Q: What are the target and the starting binder?

The target, the lactose-specific IIa component of the PTS system from Lactobacillales: MELGISRDQLTTISMNVILHAGNARDLNMSALDMLAKSDKDYDEIKRKMDSARKEINQAHKLQTDMIQLEANDKEVPFSVLFIHAQDTLMTITSEVMMTEKIVTILKNLEE

The starting design, a 74-residue minibinder: QIKEELKELVINSARLFLDLVKKYAGDKYPDEVDAAKKVIKKVETDPNISLFSLFLFLKYMFYEIMIFTYDYIN

Predicted starting complex, target first:
Amino acid sequence: MELGISRDQLTTISMNVILHAGNARDLNMSALDMLAKSDKDYDEIKRKMDSARKEINQAHKLQTDMIQLEANDKEVPFSVLFIHAQDTLMTITSEVMMTEKIVTILKNLEE
Amino acid sequence: QIKEELKELVINSARLFLDLVKKYAGDKYPDEVDAAKKVIKKVETDPNISLFSLFLFLKYMFYEIMIFTYDYIN
């Protein structure tokens, strides 16, 4: 019970972080595709961006859970996959944040 | 020497995050605040902490600071 996390469990968590980050990236790219059109539906774009943030938040919760285990004397094994999951989440989060700024800029230019 | 510098960077990053949340967000990030406090305690109390753990903690704290400053200060 207090033995930390197995390598198999860490692999599963890492894949779930990557999955949620990938879902966010897909939603973000779909929103960008809509932004590239002349007839933009900003309500739908906002819904996609909110959903992307929701996926990021799910991945981030998994990341926080693993940090808490490592910080609370529950050993987390060395894992290149988990390191990759952290990098993937950070990269995709930055993409979503940049897209949010692009949406704001385009709305201001069109209004 | 490098390990001690990394410990200080992790602790300082975690304290910066905690200060930012306290100043601008109140009680909004309880799990992340708890994680940051545990990180500080772990780094301060574990003489055998690994470079891997310190690296994980540092990446986590940079991620939290990035999100927070983007959403609240930037």

Where do they meet?

A: The binder's third helix lies along a largely helical target surface, with hydrophobic residues such as Ile67, Phe82, Met90 and Met97 among polar ones such as His60, Glu70 and Gln86. The binder's second helix reaches target His60, Gln68, Ala71 and Asp73. All structures and outcomes here are computed predictions, untested by experiment.

Q: Does the binder bind better with its leucine 56 changed to isoleucine?

A: Yes, it is predicted to. Leucine at this third-helix position rests against target Phe82 alone, while isoleucine also reaches Ile67, Glu70 and Gln86, with a backbone hydrogen bond to Gln86. Branching closer to the backbone seems to fit this patch well. The variant becomes the running best.

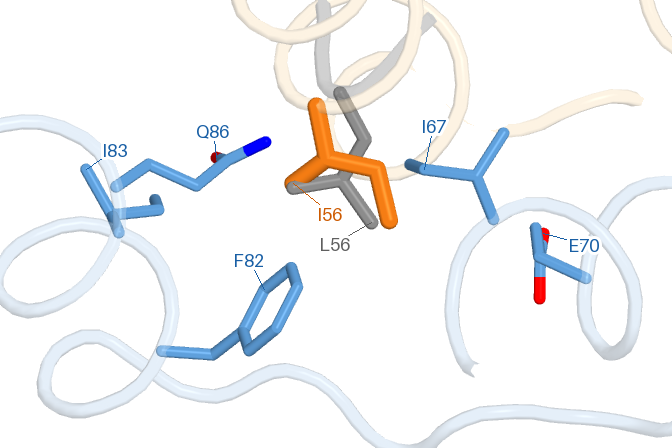
Binder leucine 56 to isoleucine, with the old side chain gray, the new one orange, and target Ile67, Glu70, Phe82 and Gln86 blue. Throughout, dashed lines are the polar contacts of just the one model drawn; the text goes by what most predictions agree on, which may be fewer bonds.

Q: Is binder tyrosine 63 to lysine a gain or a loss?

A: A predicted loss. The tyrosine, on the third helix, lies against target His60, Leu89, Met90 and Thr93 and hydrogen bonds to Thr93. Lysine still touches Leu89 and Met90 but bonds to target His60 and Gln63 instead. Those bonds apparently cannot replace a broad, neutral ring.

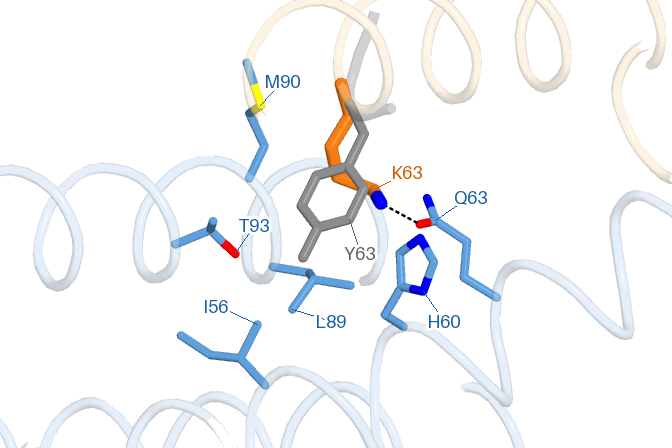
Binder tyrosine 63 to lysine, beside target His60, Gln63, Leu89, Met90 and Thr93.

Q: Which binds more tightly, the valine 39 to methionine variant or the running best?

A: The running best, as modelled. Valine on the binder's second helix only grazes target Ile67 and Ala71, whereas methionine settles against Ile67. That added contact does not explain the loss; the longer chain may crowd its surroundings.

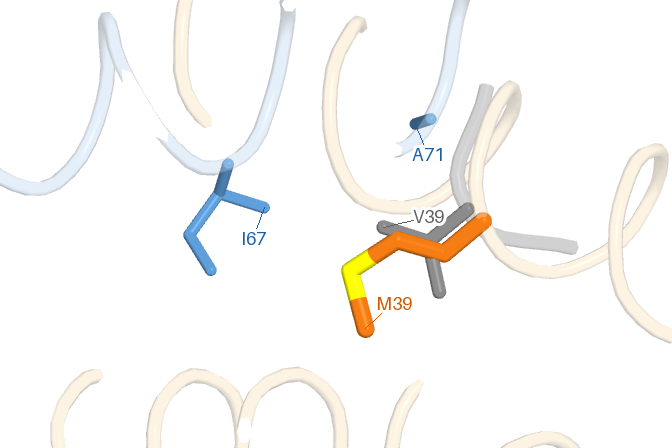
Binder valine 39 to methionine, near target Ile67 and Ala71.

Q: Is binder glutamate 32 to tyrosine affinity-enhancing, affinity-reducing or neutral?

A: Computed to be neutral. This second-helix glutamate already touches target His60. Tyrosine adds a hydrogen bond there and contact with target Thr64, but binder Asp34 loses its bond to target Gln68, perhaps cancelling any benefit.

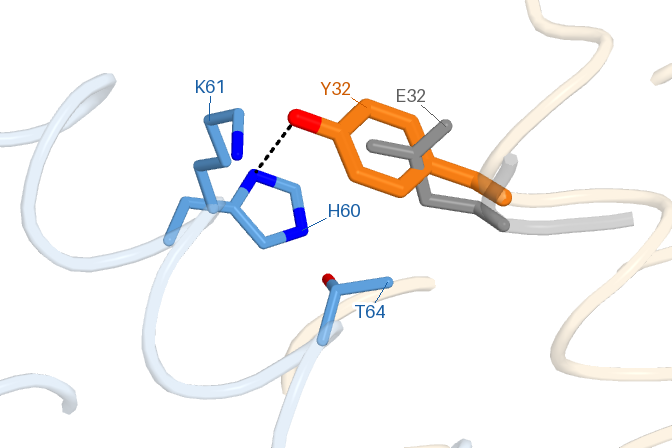
Binder glutamate 32 to tyrosine, near target His60 and Thr64.

Q: Does binder phenylalanine 57 to arginine improve binding?

A: No, predicted binding is about the same. The third-helix ring covers target Ile67, Glu70 and Ala71, while arginine only brushes Ile67 and Val76. Rearrangements may compensate: binder Lys38 gains a hydrogen bond to the target's Gln68 backbone, and binder Lys42 switches its salt bridge from target Asp73 to Glu75.

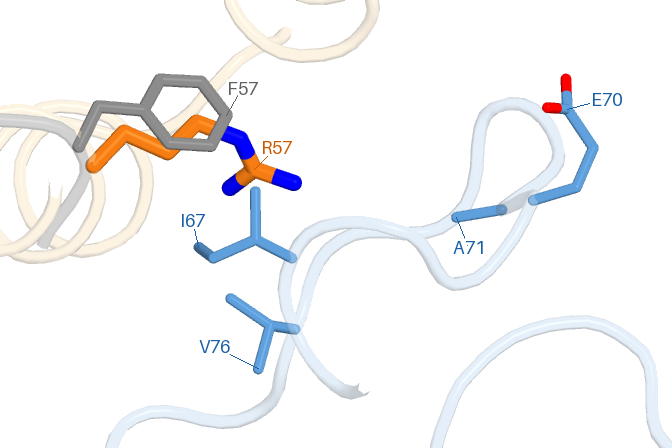
Binder phenylalanine 57 to arginine, with target Ile67, Glu70, Ala71 and Val76.

Q: Would you call binder tyrosine 70 to glutamate a gain or a loss?

A: A loss, by prediction. Near the end of the third helix, tyrosine contacts target Met97 and Lys101 and hydrogen bonds to Glu100 and the Met97 backbone. Glutamate gives up both bonds and sits near the like charge of Glu100. It forms a salt bridge with target Arg53, but binder Asp71 loses its own, so probably little is gained.

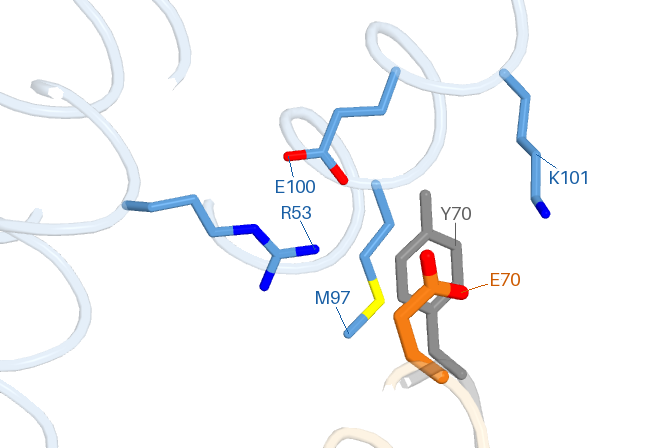
Binder tyrosine 70 to glutamate, with target Arg53, Met97, Glu100 and Lys101.

Q: Compare the tyrosine 63 to arginine variant with the running best: which binds more tightly?

A: The running best, by a large predicted margin. Arginine keeps contact with target His60, Leu89 and Met90, and even the hydrogen bond to Thr93. Together with the lysine result, this suggests that the partly hydrophobic patch prefers an aromatic ring to a flexible, positively charged chain.

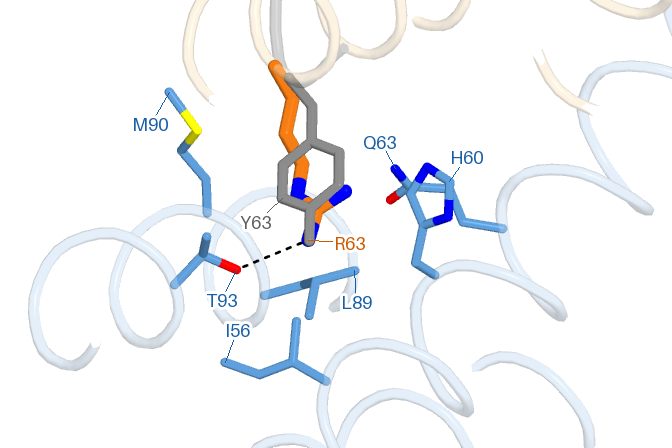
Binder tyrosine 63 to arginine, beside target His60, Leu89, Met90 and Thr93.

Q: How would you classify binder isoleucine 56 to asparagine together with phenylalanine 57 to tyrosine?

A: Strongly affinity-reducing in the model. Asparagine hydrogen bonds to target Gln86 but loses all of isoleucine's packing, while tyrosine keeps phenylalanine's contacts with target Ile67, Glu70 and Ala71. Position 56 is the likelier cause, though neither change appears alone.

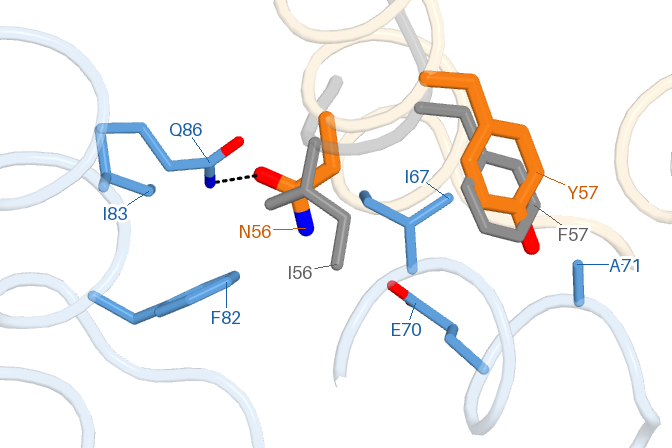
Binder isoleucine 56 to asparagine and phenylalanine 57 to tyrosine, with target Ile67, Glu70, Ala71, Phe82 and Gln86.

Q: Does the binder do better with serine 53 to lysine plus tyrosine 70 to glutamate?

A: No, it is expected to bind about equally. Serine, on the third helix, hydrogen bonds to target Glu70; lysine bonds to that residue's backbone and adds a salt bridge. The binder's new glutamate again loses tyrosine's hydrogen bonds and approaches target Glu100. Since that change alone is unfavorable, lysine seems to offset it.

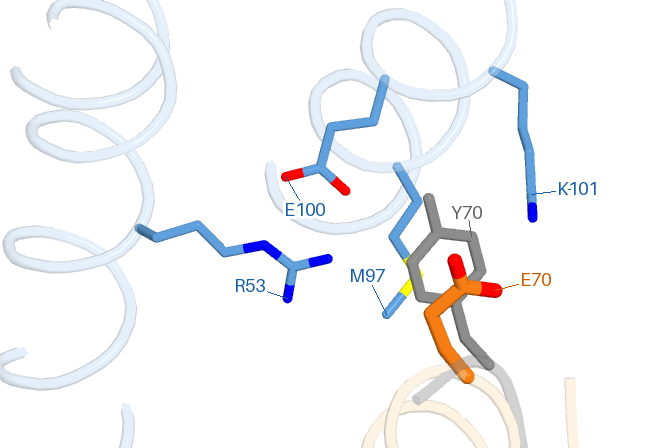
Binder tyrosine 70 to glutamate in the paired variant, with target Arg53, Met97, Glu100 and Lys101.

Q: Is binder glutamate 32 to serine a gain or a loss?

A: Seemingly neither; the prediction is a wash. Serine hardly reaches target His60, which glutamate leans on, so that contact appears to matter little.

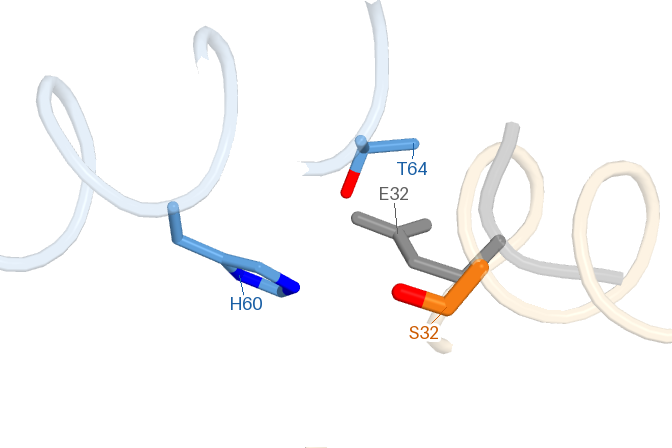
Binder glutamate 32 to serine, near target His60 and Thr64.

Q: Which binds more tightly, the running best or a variant with glutamine 1 to serine and phenylalanine 62 to aspartate?

A: The variant, as computed, and both changes carry forward. Binder position 1 has no lasting target contact, and position 62 on the third helix only skims target Met90, before and after. Binder Tyr70 gains packing against target Glu100, but the contacts give no clear explanation, and neither change can take the credit alone.

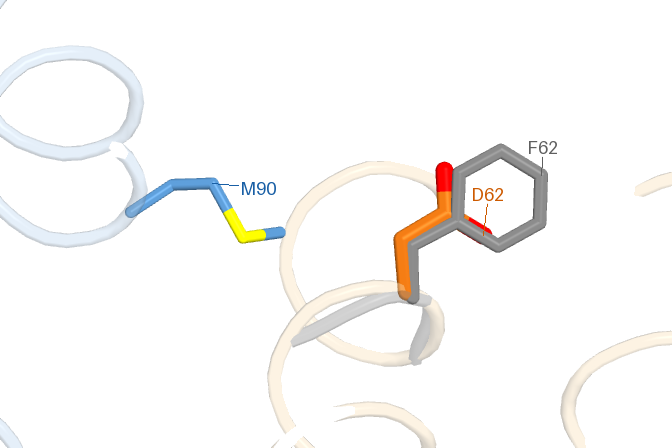
Binder phenylalanine 62 to aspartate, near target Met90.

Q: How does binder serine 53 to asparagine classify?

A: As affinity-reducing, by prediction. Both residues touch and hydrogen bond to target Glu70. Farther along the helix, binder Met66 loses contact with target Met97, but nothing local accounts for the result.

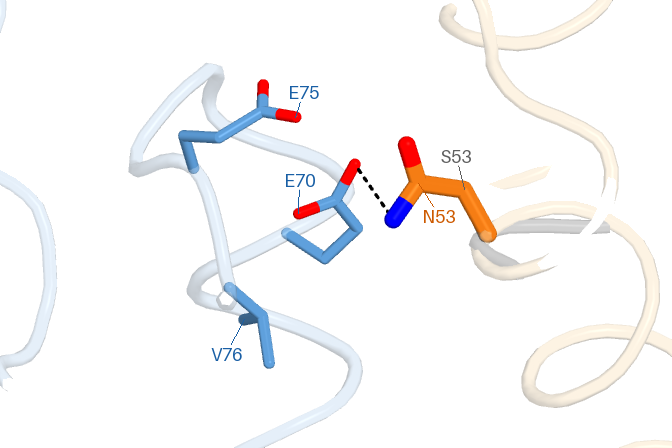
Binder serine 53 to asparagine, with target Glu70, Glu75 and Val76.

Q: Does binding improve with binder isoleucine 56 changed back to leucine?

A: No, it is modelled as worse. Leucine keeps the backbone hydrogen bond to target Gln86, but its packing shrinks to Phe82. This points to side-chain fit, more than that bond, as isoleucine's advantage.

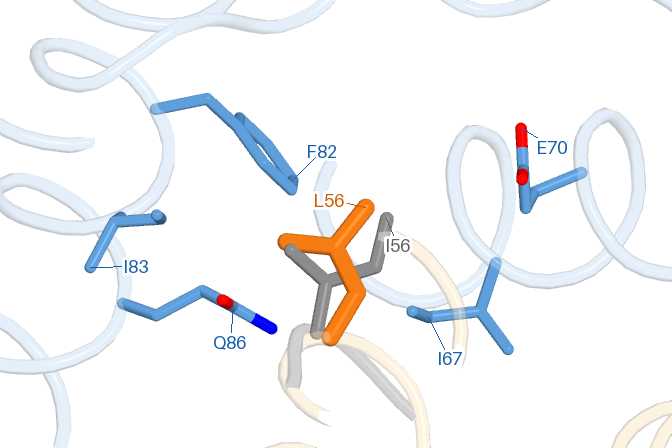
Binder isoleucine 56 to leucine, with target Ile67, Glu70, Phe82 and Gln86.

Q: In your view, is binder glutamate 64 to histidine a gain or a loss?

A: An expected loss. At this third-helix position, both side chains touch and hydrogen bond to target His60, so the contacts leave the reason open. A carboxylate may simply be the better partner for that histidine.

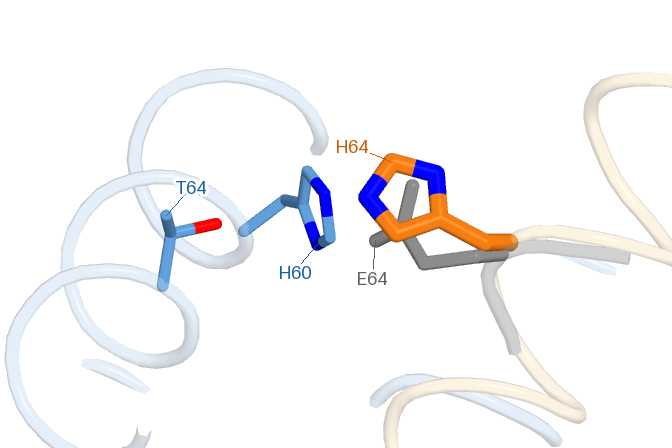
Binder glutamate 64 to histidine, beside target His60 and Thr64.

Q: Between the phenylalanine 68 to valine variant and the running best, which binds more tightly?

A: The variant is predicted to, and it becomes the running best. Neither residue at this spot on the binder's third helix makes steady contact with the target, so any benefit is presumably indirect.

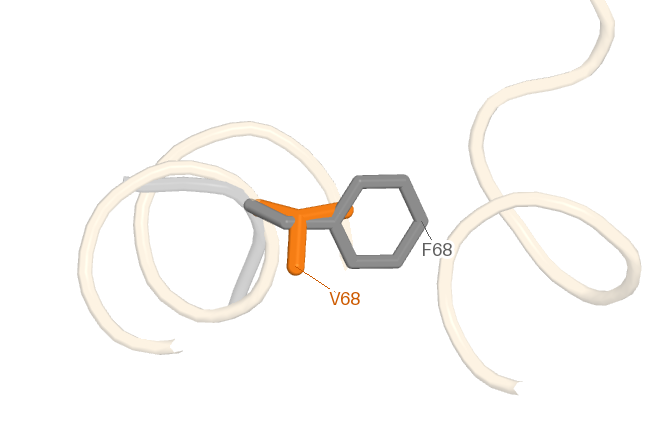
Binder phenylalanine 68 to valine, with no target residue close enough to show.

Q: Is binder glutamate 64 to phenylalanine enhancing, reducing or neutral?

A: Strongly affinity-reducing, as computed. The ring touches target His60 but loses the hydrogen bond, and binder Ile56 no longer packs against target Glu70 and Gln86. New hydrogen bonds from binder Glu32 and Tyr60 apparently cannot compensate. The bulky ring may shift how the helix sits.

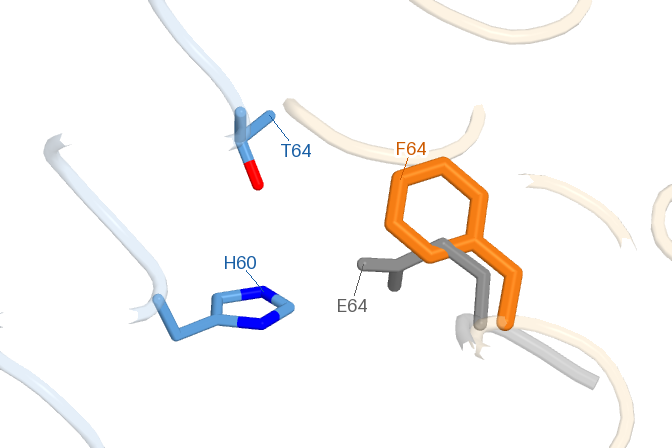
Binder glutamate 64 to phenylalanine, beside target His60 and Thr64.

Q: Does the binder bind better with aspartate 31 to leucine?

A: No, about the same in the model. Both second-helix residues make a backbone hydrogen bond to target Gln68, which plausibly depends little on the side chain.

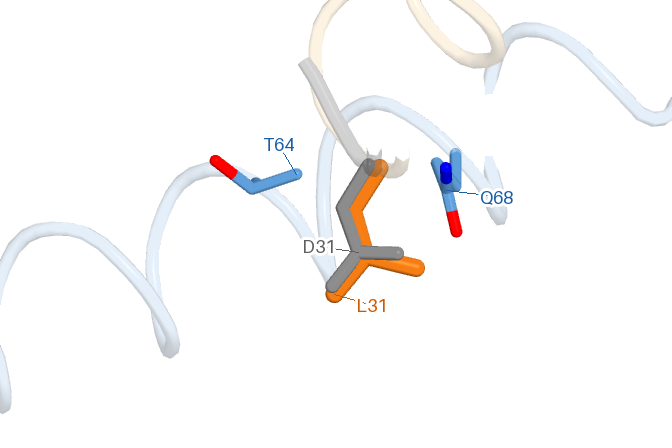
Binder aspartate 31 to leucine, near target Thr64 and Gln68.

Q: Is binder isoleucine 56 to glutamate a gain or a loss?

A: A large predicted loss. No reliable bound arrangement emerges, so the new contacts are unknown. A likely difficulty is placing a negative charge where isoleucine meets the target's hydrophobic Ile67 and Phe82 and acidic Glu70.

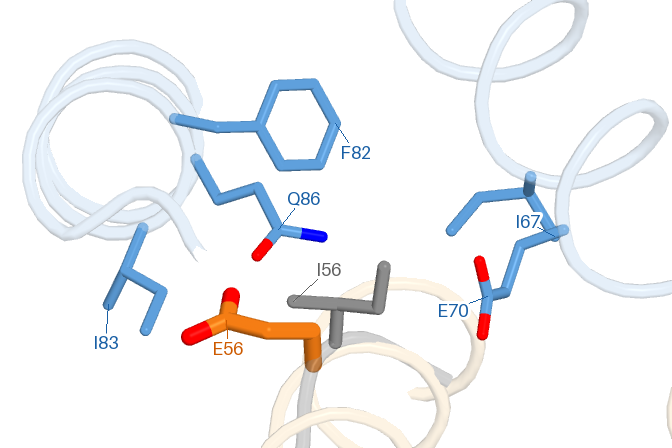
Binder isoleucine 56 to glutamate, laid onto the earlier design's pose, with target Ile67, Glu70, Phe82 and Gln86.

Q: Compare the running best with a variant carrying aspartate 31 to histidine and phenylalanine 52 to valine: which binds more tightly?

A: The running best is expected to. Histidine adds packing against target Thr64 and Gln68 and hydrogen bonds to Asp65 and Gln68. However, the third-helix phenylalanine spans target Pro77, Phe78, Ser79 and Ile83, while valine reaches only Phe78, and binder Ile56 also loses much of its packing. Those losses may outweigh the new bonds, though the two effects cannot be separated.

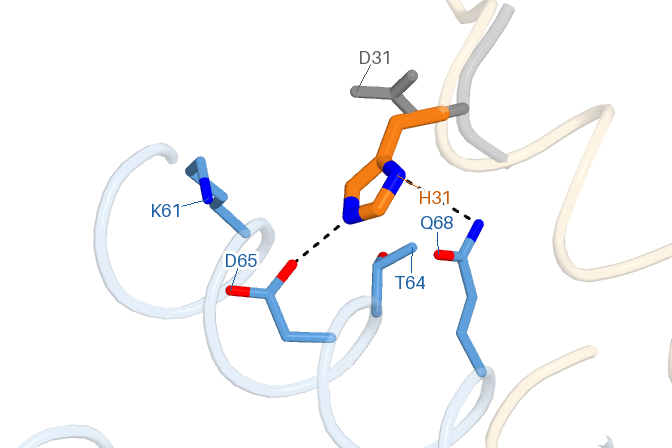
Binder aspartate 31 to histidine, with target Thr64, Asp65 and Gln68.

Q: Which design is best overall?

A: The one combining leucine 56 to isoleucine, glutamine 1 to serine, phenylalanine 62 to aspartate and phenylalanine 68 to valine. It is predicted to bind far better than the start, with a confidently modelled interface.

Its sequence: SIKEELKELVINSARLFLDLVKKYAGDKYPDEVDAAKKVIKKVETDPNISLFSLFIFLKYMDYEIMIVTYDYIN

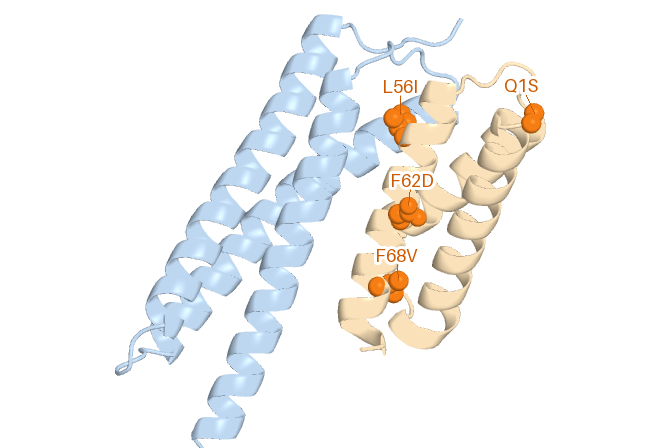
The final complex, with the target pale blue, the binder pale orange and side chains that differ from the start as orange spheres.

Q: What does this target want from a binder?

A: The predictions favor a closely fitting third helix. That means isoleucine at binder position 56 against target Ile67 and Phe82, tyrosine at 63 against target Leu89, Met90 and Thr93, glutamate at 64 facing target His60, and tyrosine at 70 beside target Met97 and Glu100. A large ring at binder position 52 probably helps cover the target's loop. Serine is preferred to asparagine at 53, where lysine may also be useful.

The predictions disfavor glutamate, leucine and probably asparagine at binder position 56, positive charge at 63, rings at 64, glutamate alone at 70, and methionine at 39. Positions 31, 32 and 57 tolerate the single changes tried. They also favor valine at 68 and the pairing of Ser1 with Asp62, so binder residues with little or no target contact deserve attention too.